Interviewer: The target is a Fido domain-containing protein from Halobacteria.

Target sequence: MSDELPTAKEILATHELVEEHWDLKYRGTRVAAPRLKFKRLLRRVSESEPVYPRAAALLREIATEHYFEDGNKRTAWLTMRDYLDRHGEKPADTGETAVQVMKRIRRFDTEELAIWLVTGDLDHDKLEP

Starting nanobody, numbered sequentially: DVQLVESGGGLVQAGGSLRLSCAASGFTSSGDDMYWGRQAPGKGREWVSGISHDGSRTYYADSVKGRFTISRDNAKNTLYLQMNNLKPEDTALYYCARFEDSPIPYIYWGQGTQVTVSS

Structure prediction before any mutation:
């Protein structure tokens, strides 16, 4: 399988969809030069191995780095899902646990998230309030 | 299973019109928002238009405003895109998408229908 990371333009377009779908009150990016920032993000992501380590890196980076005024977690999830879809893969967990992981995503590093995406395994103590 | 099947694509001369349809089937949460997207050869995917679950809100990319009209018939689970005054740059694979409303959303894609606009 060839690796096919999204482009900066695609990540921005995904966020625009999130803004429109949820009619977000706070819109746009929080960063100057957003296309450059996303190119740098993609370079960092490419330092991980395809496929799941890169998916996890995309997910964590976009969810936590506040590139957008709102909708960061939903944009992160959609970007990660699209990346996996391009490679014929699916995350192991798409139910209520995934919602809880996203709410507490800062508690997990990229390696833990990659394992979770492959197997569904994670430290459930990190999901406690 | 969610299935999305597009139809109505084809070859048309610039200035012409086409009407695309997308038939949806399978169990999903009812009333999801739906969208049309397109992808030209060698280019990234772009969103074209969207419509809310009840039809009360519509969205159009700037490149198609005034030329394309999205609509839906919820009784038939069918999404439509009326495309008027077509231009060669509208040439693309057009696909419909159903957007799952969730904190961890997913997009269900159709296979697409080819639109080719000759000059």
């Amino acid at each position: 399988m060839s690796d096919e990371l999204p482009t900066a333009k695609e990540i921005l377009a995904t966020h625009e969809l999130v803004e429109e779908h949820w009619d977000l009150k706070y819109r746009g990016t929080r960063v100057a030069a957003p296309r450059l920032k996303f190119k740098r993000l993609l370079r960092r992501v490419s330092e991980s191995e395809p496929v799941y380590p890169r998916a996890a890196a995309l997910l964590r980076e976009i969810a936590t780095e506040h590139y957008f005024e709102d909708g960061n977690k939903r944009t992160a999830w959609l970007t990660m899902r699209d990346y996996l879809d391009r490679h014929g893969e699916k995350p192991a967990d798409t139910g209520e646990t995934a919602v809880q992981v996203m709410k507490r995503i800062r508690r997990f590093d990229t390696e833990e998230l990659a394992i979770w995406l492959v197997t569904g395994d994670l430290d459930h103590d990190k999901l406690e309030p | 299973d969610v299935q999305l099947v597009e139809s109505g694509g084809g070859l048309v001369q610039a200035g012409g019109s086409l009407r695309l349809s997308c038939a949806a089937s399978g169990f999903t949460s009812s009333g999801d928002d739906m969208y049309w997207g397109r992808q030209a050869p060698g280019k990234g995917r772009e969103w074209v238009s969207g419509i809310s679950h009840d039809g009360s809100r519509t969205y159009y990319a700037d490149s198609v405003k005034g030329r394309f009209t999205i609509s839906r018939d919820n009784a038939k689970n069918t999404l439509y895109l009326q495309m008027n005054n077509l231009k060669p740059e509208d040439t693309a694979l057009y696909y419909c998408a159903r957007f799952e409303d969730s904190p961890i959303p997913y997009i269900y894609w159709g296979q697409g229908t080819q639109v080719t606009v000759s000059s």

All structures and binding effects discussed here are computed, not measured.

The first trial combines Y35N in the binder's CDR1 with I107Y in CDR3. How is binding affected?

Designer: Very negatively, according to the prediction. Originally, Y35 rests against target L17 and hydrogen-bonds to target H21, while I107 touches target L78. The variant has no reliable pose, and either mutation could be responsible. The starting design remains our reference, meaning the best design so far.

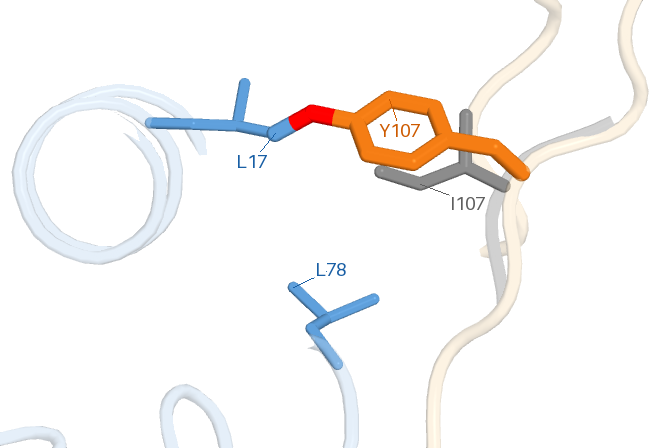
I107Y beside target L17 and L78, with the old side chain gray, the new one orange and target residues blue. Dashes in these pictures mark polar contacts in a single prediction; only those that persist from model to model count as bonds in the text.

Interviewer: I'm worried R57L, in CDR2, might wreck binding. Should I be?

Designer: Yes, binding is predicted to worsen sharply. The arginine hydrogen-bonds to the backbone of target E20, which a leucine side chain cannot do. Losing that polar group may matter, but the variant cannot be placed with confidence.

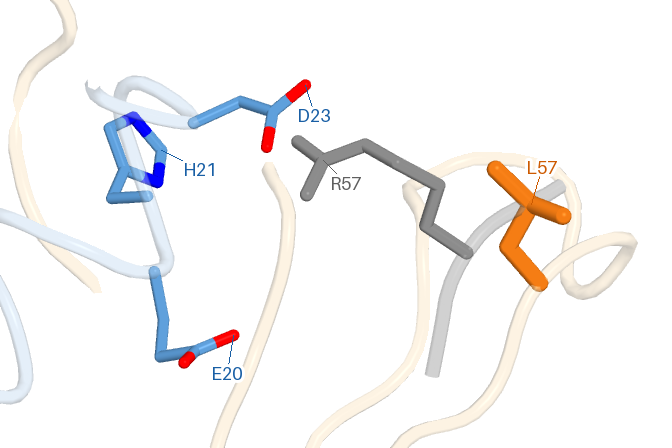
R57L with target E20, H21 and D23.

Interviewer: Briefly, how does F99R, in CDR3, fare against the reference?

Designer: It fares far worse in the prediction. The phenylalanine sits among target L17, H21, W22 and L78. No dependable pose emerges with arginine, plausibly because burying a charge in this largely nonpolar patch is costly.

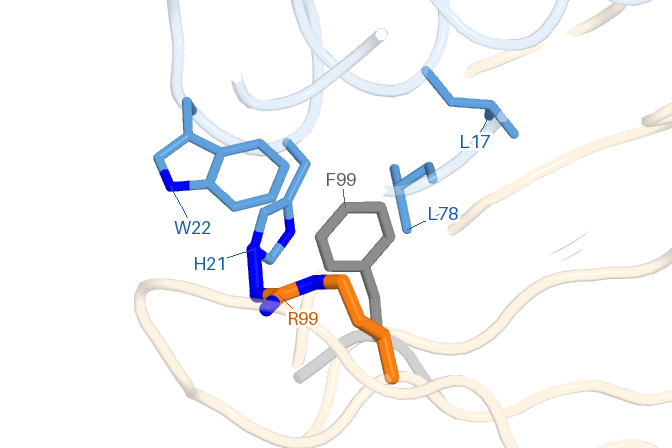
F99R with target L17, H21, W22 and L78.

Interviewer: Is complex formation favored or disfavored by D101H with I107Y, both in CDR3?

Designer: Neither; predicted binding is about the same, so the reference stays. The aspartate hydrogen-bonds to target W22. Histidine keeps that bond, lies against the same ring and also bonds to target H21. Tyrosine touches target L78 as isoleucine does. Since I107Y is tolerated here, Y35N looks the likelier cause of the first trial's loss.

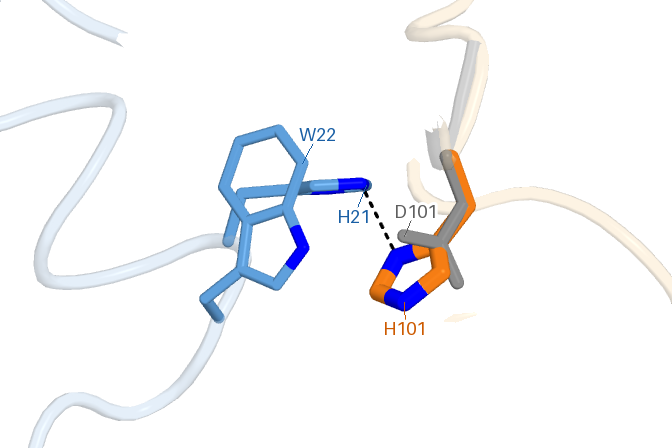
D101H with target H21 and W22.

Interviewer: Should I prioritize Y59H in CDR2 plus P105L in CDR3 when choosing binders to make?

Designer: No, expected binding falls. Y59 leans on target E20. P105 nestles among target W22, R74, W77 and L78, and its backbone hydrogen-bonds to that W77. The variant's placement is uncertain, and this trial cannot separate the mutations.

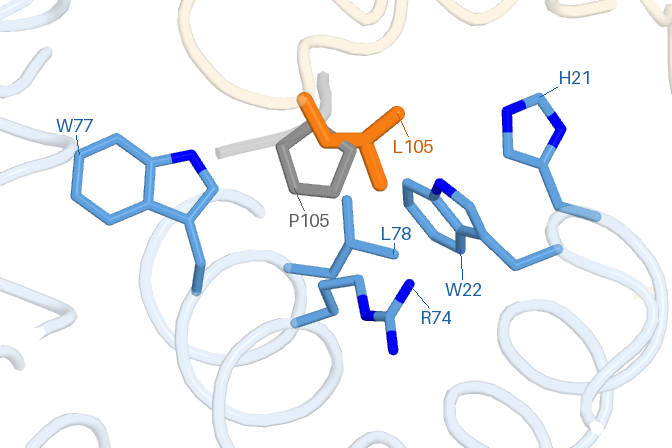
P105L with target H21, W22, R74, W77 and L78.

Interviewer: How is binding affected by P105L alone?

Designer: Negatively, the prediction says, again without a trustworthy pose. So this mutation is harmful even without Y59H. Proline's ring restricts the backbone, and it may hold CDR3 in a shape that fits against the target's tryptophans.

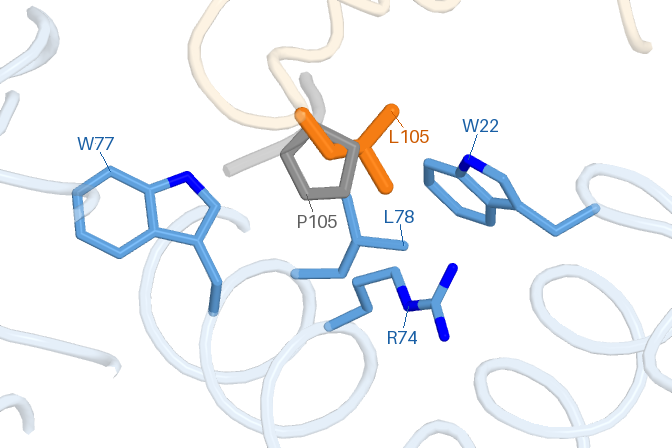
P105L with target W22, R74, W77 and L78.

Interviewer: Should I worry that S102F, in CDR3, might ruin binding?

Designer: No, it is predicted to enhance it, and this becomes the reference. The serine only grazes target W22 and R74, and phenylalanine makes no lasting target contact. Elsewhere, binder Y35 gains packing against target H21, and binder I107 against target L17. Binder P103 shifts from target V99 to G95, while binder P105 loses its packing with target W77. The loop may settle differently, but no direct contact explains the gain.

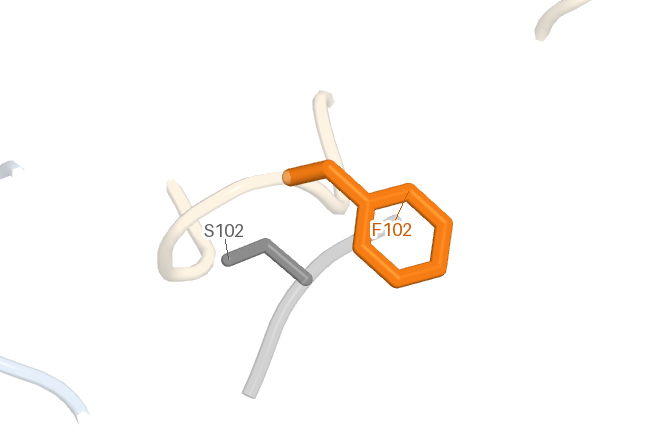
S102F, with no target residue near enough to be drawn.

Interviewer: How does I104M, further along CDR3, fare against this new reference?

Designer: It fares better in the prediction and is carried forward with S102F. Both side chains contact target W77, T94, A98 and V99, and neighboring binder P105 now regains its packing against target W77. Methionine is unbranched and flexible, so it may fit the same mostly hydrophobic pocket more comfortably.

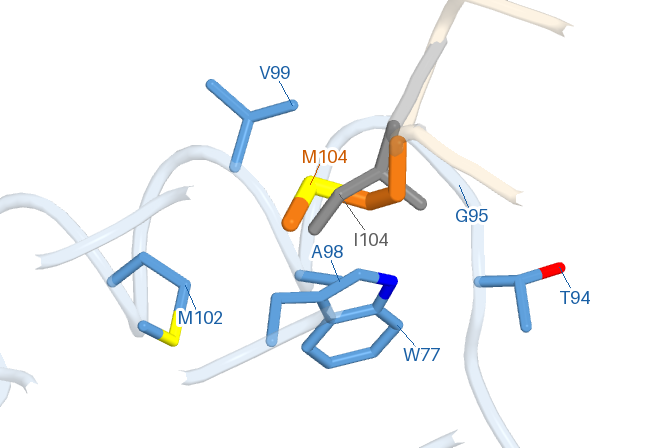
I104M with target W77, T94, A98 and V99.

Interviewer: Is complex formation favored or disfavored by S29G in CDR1 together with F99L in CDR3?

Designer: Favored, as modelled, and both join the reference. Position 29 has no stable target contact before or after. Leucine keeps phenylalanine's contacts with target L17, H21 and W22 but no longer reaches L78. Binder D101 gains packing against target W22, while the salt bridge from binder framework R45 to target D82 disappears. A smaller hydrophobic residue may give the loop room to settle, though neither mutation can be credited alone.

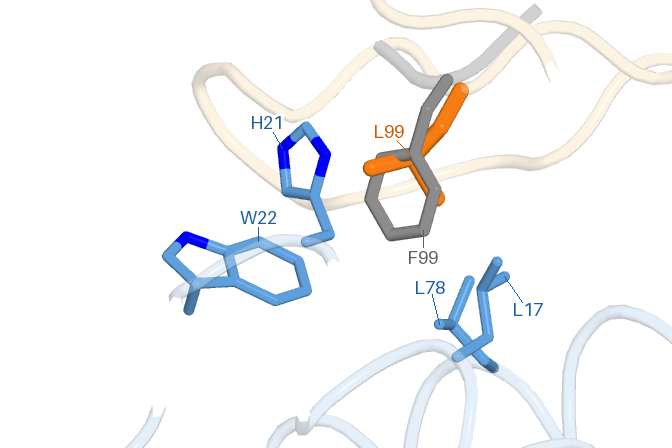
F99L with target L17, H21, W22 and L78.

Interviewer: Should I put M104N high on my list?

Designer: No, predicted binding falls steeply. Asparagine still touches target W77 and forms hydrogen bonds to the backbone of target T94 and G95, but it gives up methionine's packing with target T94, A98 and V99. The new bonds probably cannot repay both the lost hydrophobic contact and the cost of stripping water from an amide.

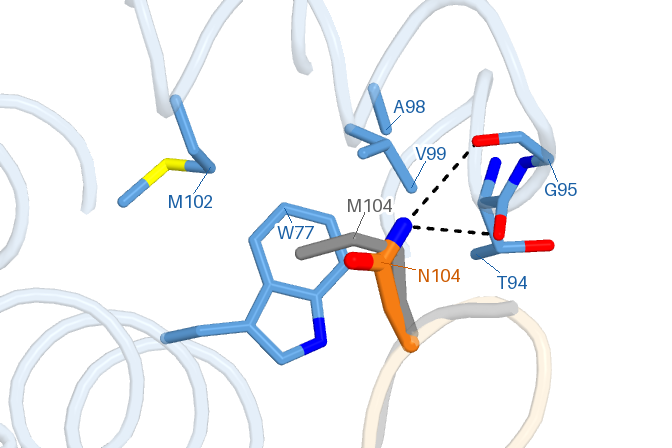
M104N with target W77, T94, G95, A98 and V99.

Interviewer: How do D101W and P103S, together in CDR3, affect binding?

Designer: Negatively, by a large predicted margin. In the current reference, D101 hydrogen-bonds to target H21 and lies against both H21 and W22; tryptophan keeps only the W22 contact. Serine trades proline's packing against target G95 for a bond to the backbone of target T94. Binder I107 also leaves target L17, although binder R45 recovers its salt bridge. The lost hold on target H21 or a looser loop could each contribute.

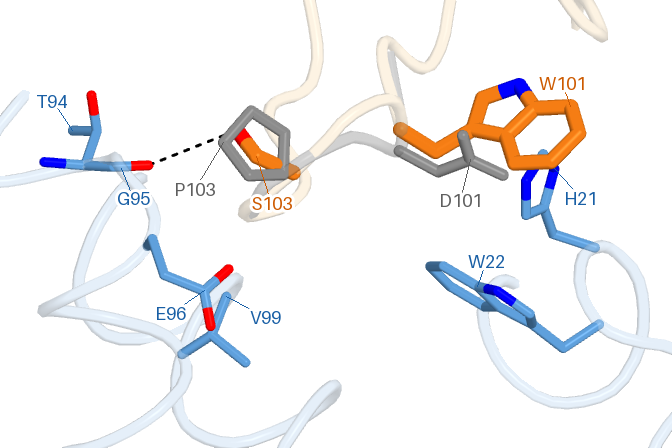
D101W and P103S with target H21, W22, T94 and G95.

Interviewer: I'm worried about pairing M104I with P105V. Should I be?

Designer: Yes, binding is expected to be much weaker. Yet isoleucine touches the same target residues as methionine, and valine keeps proline's partners and backbone hydrogen bond. Binder D101 loses packing against target H21, while binder R57 gains a bond to that residue's backbone. These contacts explain little, but the pair both reverses an earlier gain and removes the proline.

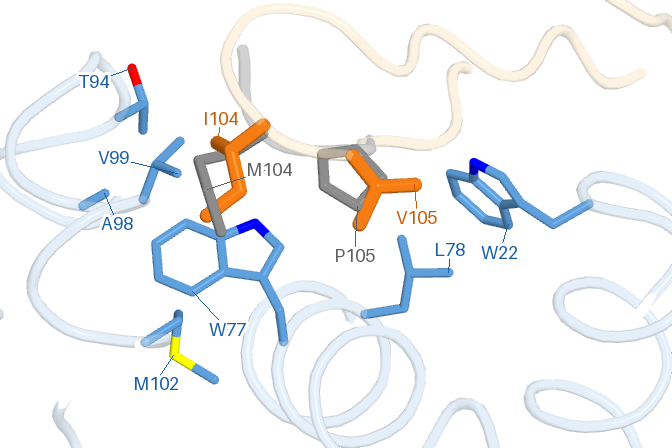
M104I and P105V with target W22, W77, L78, T94, A98 and V99.

Interviewer: How does P105I alone compare with the reference?

Designer: It fares far worse in the prediction. Isoleucine retains the contacts with target W22, W77 and L78, including the backbone bond, and even adds target R74. With no partner lost, I infer that proline matters for its shape or its restraint on the loop.

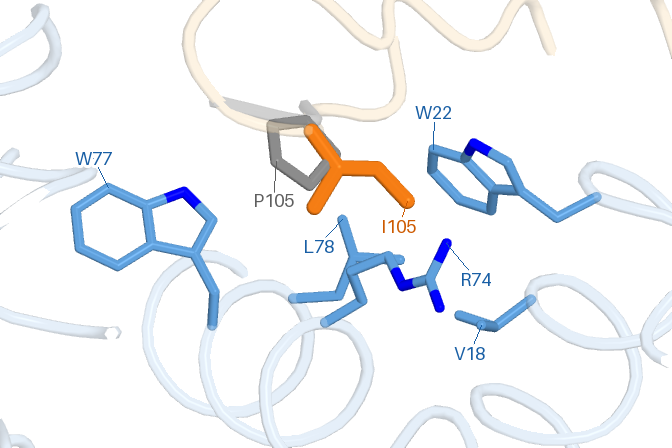
P105I with target W22, R74, W77 and L78.

Interviewer: Back in CDR2, does R57Y favor or disfavor complex formation?

Designer: It is predicted to disfavor it. In this reference, arginine only brushes target E20 and H21, and tyrosine just skims E20. Nearby binder Y59 loses a hydrogen bond to target E16, while binder R45 regains its salt bridge. The effect may therefore be indirect, through how CDR2 sits against the target helix.

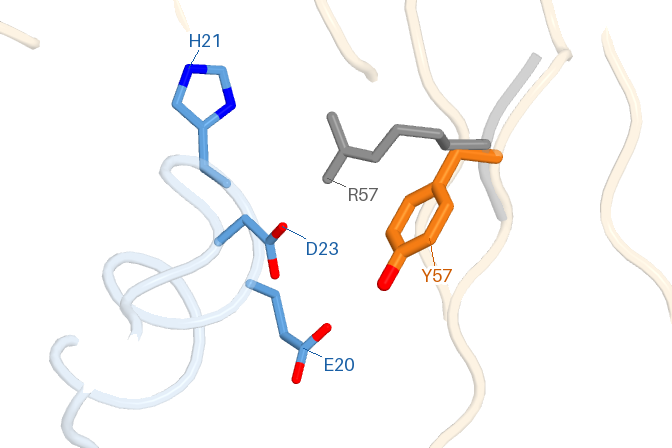
R57Y with target E20, H21 and D23.

Interviewer: Should I prioritize making M104Y?

Designer: No, computed binding drops a long way. Tyrosine keeps target W77 and V99 and reaches target M102, but loses target T94 and A98. Its rigid ring probably cannot follow the pocket's contours as methionine does.

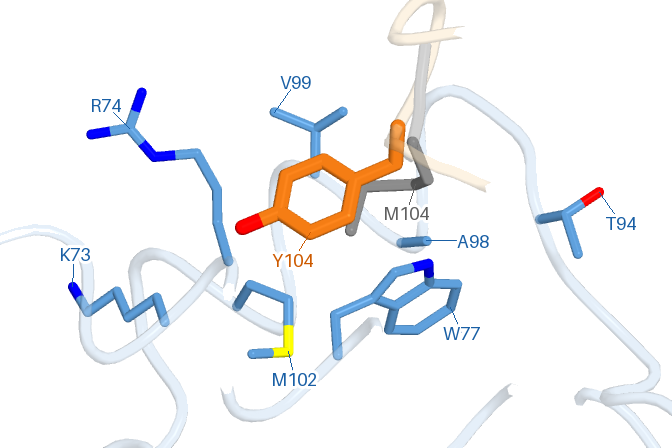
M104Y with target W77, T94, A98, V99 and M102.

Interviewer: How is binding affected by L99N with D101Y?

Designer: Very negatively, as modelled. The reference residues both contact target H21 and W22, and leucine also covers target L17. The variant has no convincing pose to compare. A polar residue at 99 may suit this patch poorly, as F99R suggests, but the bulky tyrosine could also be responsible.

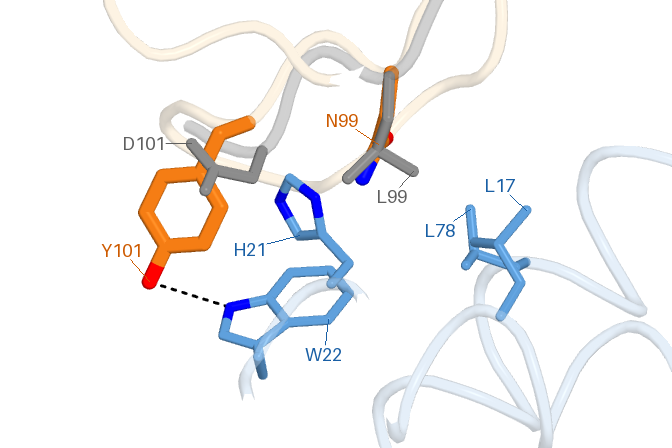
L99N and D101Y with target L17, H21, W22 and L78.

Interviewer: Should I be concerned that P105Y might spoil binding?

Designer: Yes, binding is predicted to worsen. Tyrosine preserves proline's contacts and adds target R74. Binder M104 gains a backbone-to-backbone bond with target T94, and binder R45's salt bridge returns, but binder D101 loses its packing with target W22. Once more, added contacts seem unable to replace proline's geometry.

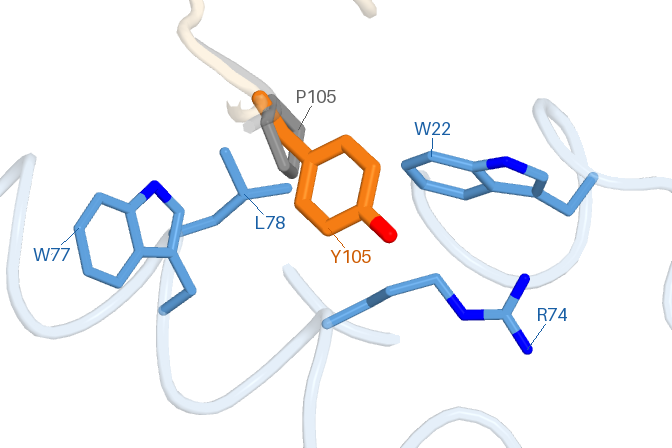
P105Y with target W22, R74, W77 and L78.

Interviewer: How does Y35R, in CDR1, fare against the reference?

Designer: It is predicted to fare worse. Arginine still lies against target L17 but lacks tyrosine's hydrogen bond to target H21. Binder Y59 also loses its packing with target E20, though binder R45 again pairs with target D82. Tyrosine probably suits this spot by combining a nonpolar ring with a well-placed hydroxyl.

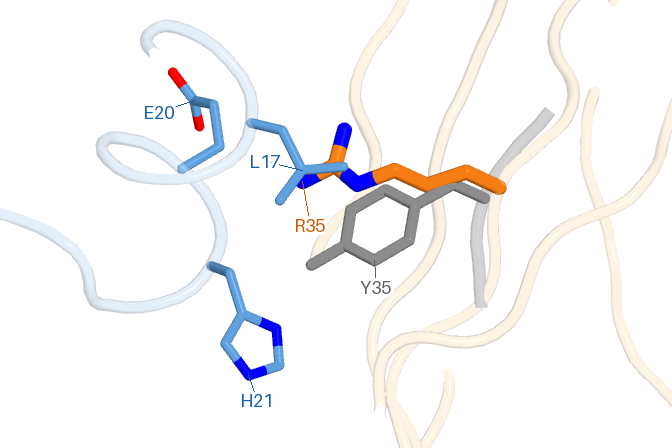
Y35R with target L17, E20 and H21.

Interviewer: Which design is best overall?

Designer: The one carrying S29G, F99L, S102F and I104M. It is predicted to bind far better than the start, and its interface is modelled with confidence.

Final sequence: DVQLVESGGGLVQAGGSLRLSCAASGFTGSGDDMYWGRQAPGKGREWVSGISHDGSRTYYADSVKGRFTISRDNAKNTLYLQMNNLKPEDTALYYCARLEDFPMPYIYWGQGTQVTVSS

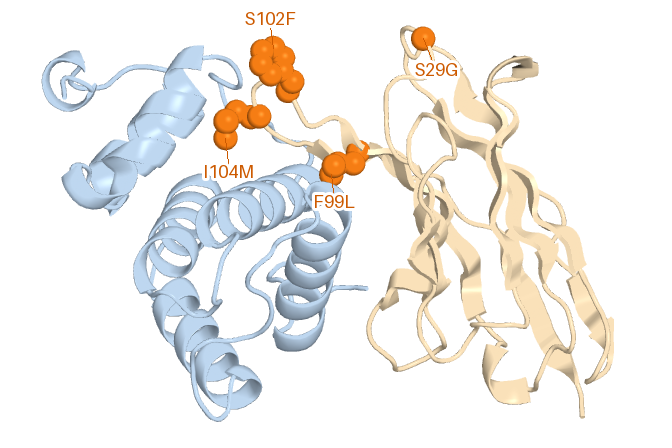
The final complex, with the target pale blue, the binder pale orange and side chains that differ from the start as orange spheres.

Interviewer: What does this target want from a binder?

Designer: The predictions favor a closely fitted, largely hydrophobic CDR3. That means a nonpolar residue such as leucine at 99 against target L17, H21 and W22; flexible methionine at 104 against target W77, T94, A98 and V99; and proline at 105 against target W22, W77 and L78. Phenylalanine at 102 helps, apparently indirectly. Binder I107 covers target L17 and L78, and binder Y106, never varied, contacts target R81 and D85.

Around that core, they favor hydrogen-bonding side chains: binder D33, Y35 and D101 all bond to target H21, and binder Y59 to target E16. The binder's framework W47 rests on target A13 and L17, and arginine at 57 is preferred to either replacement tried.

They argue against charge at 99, asparagine or tyrosine at 104, and replacing binder P105 or Y35. Nor do they reward contacts for their own sake: new hydrogen bonds and the salt bridge to target D82 both appear in variants predicted to bind less well.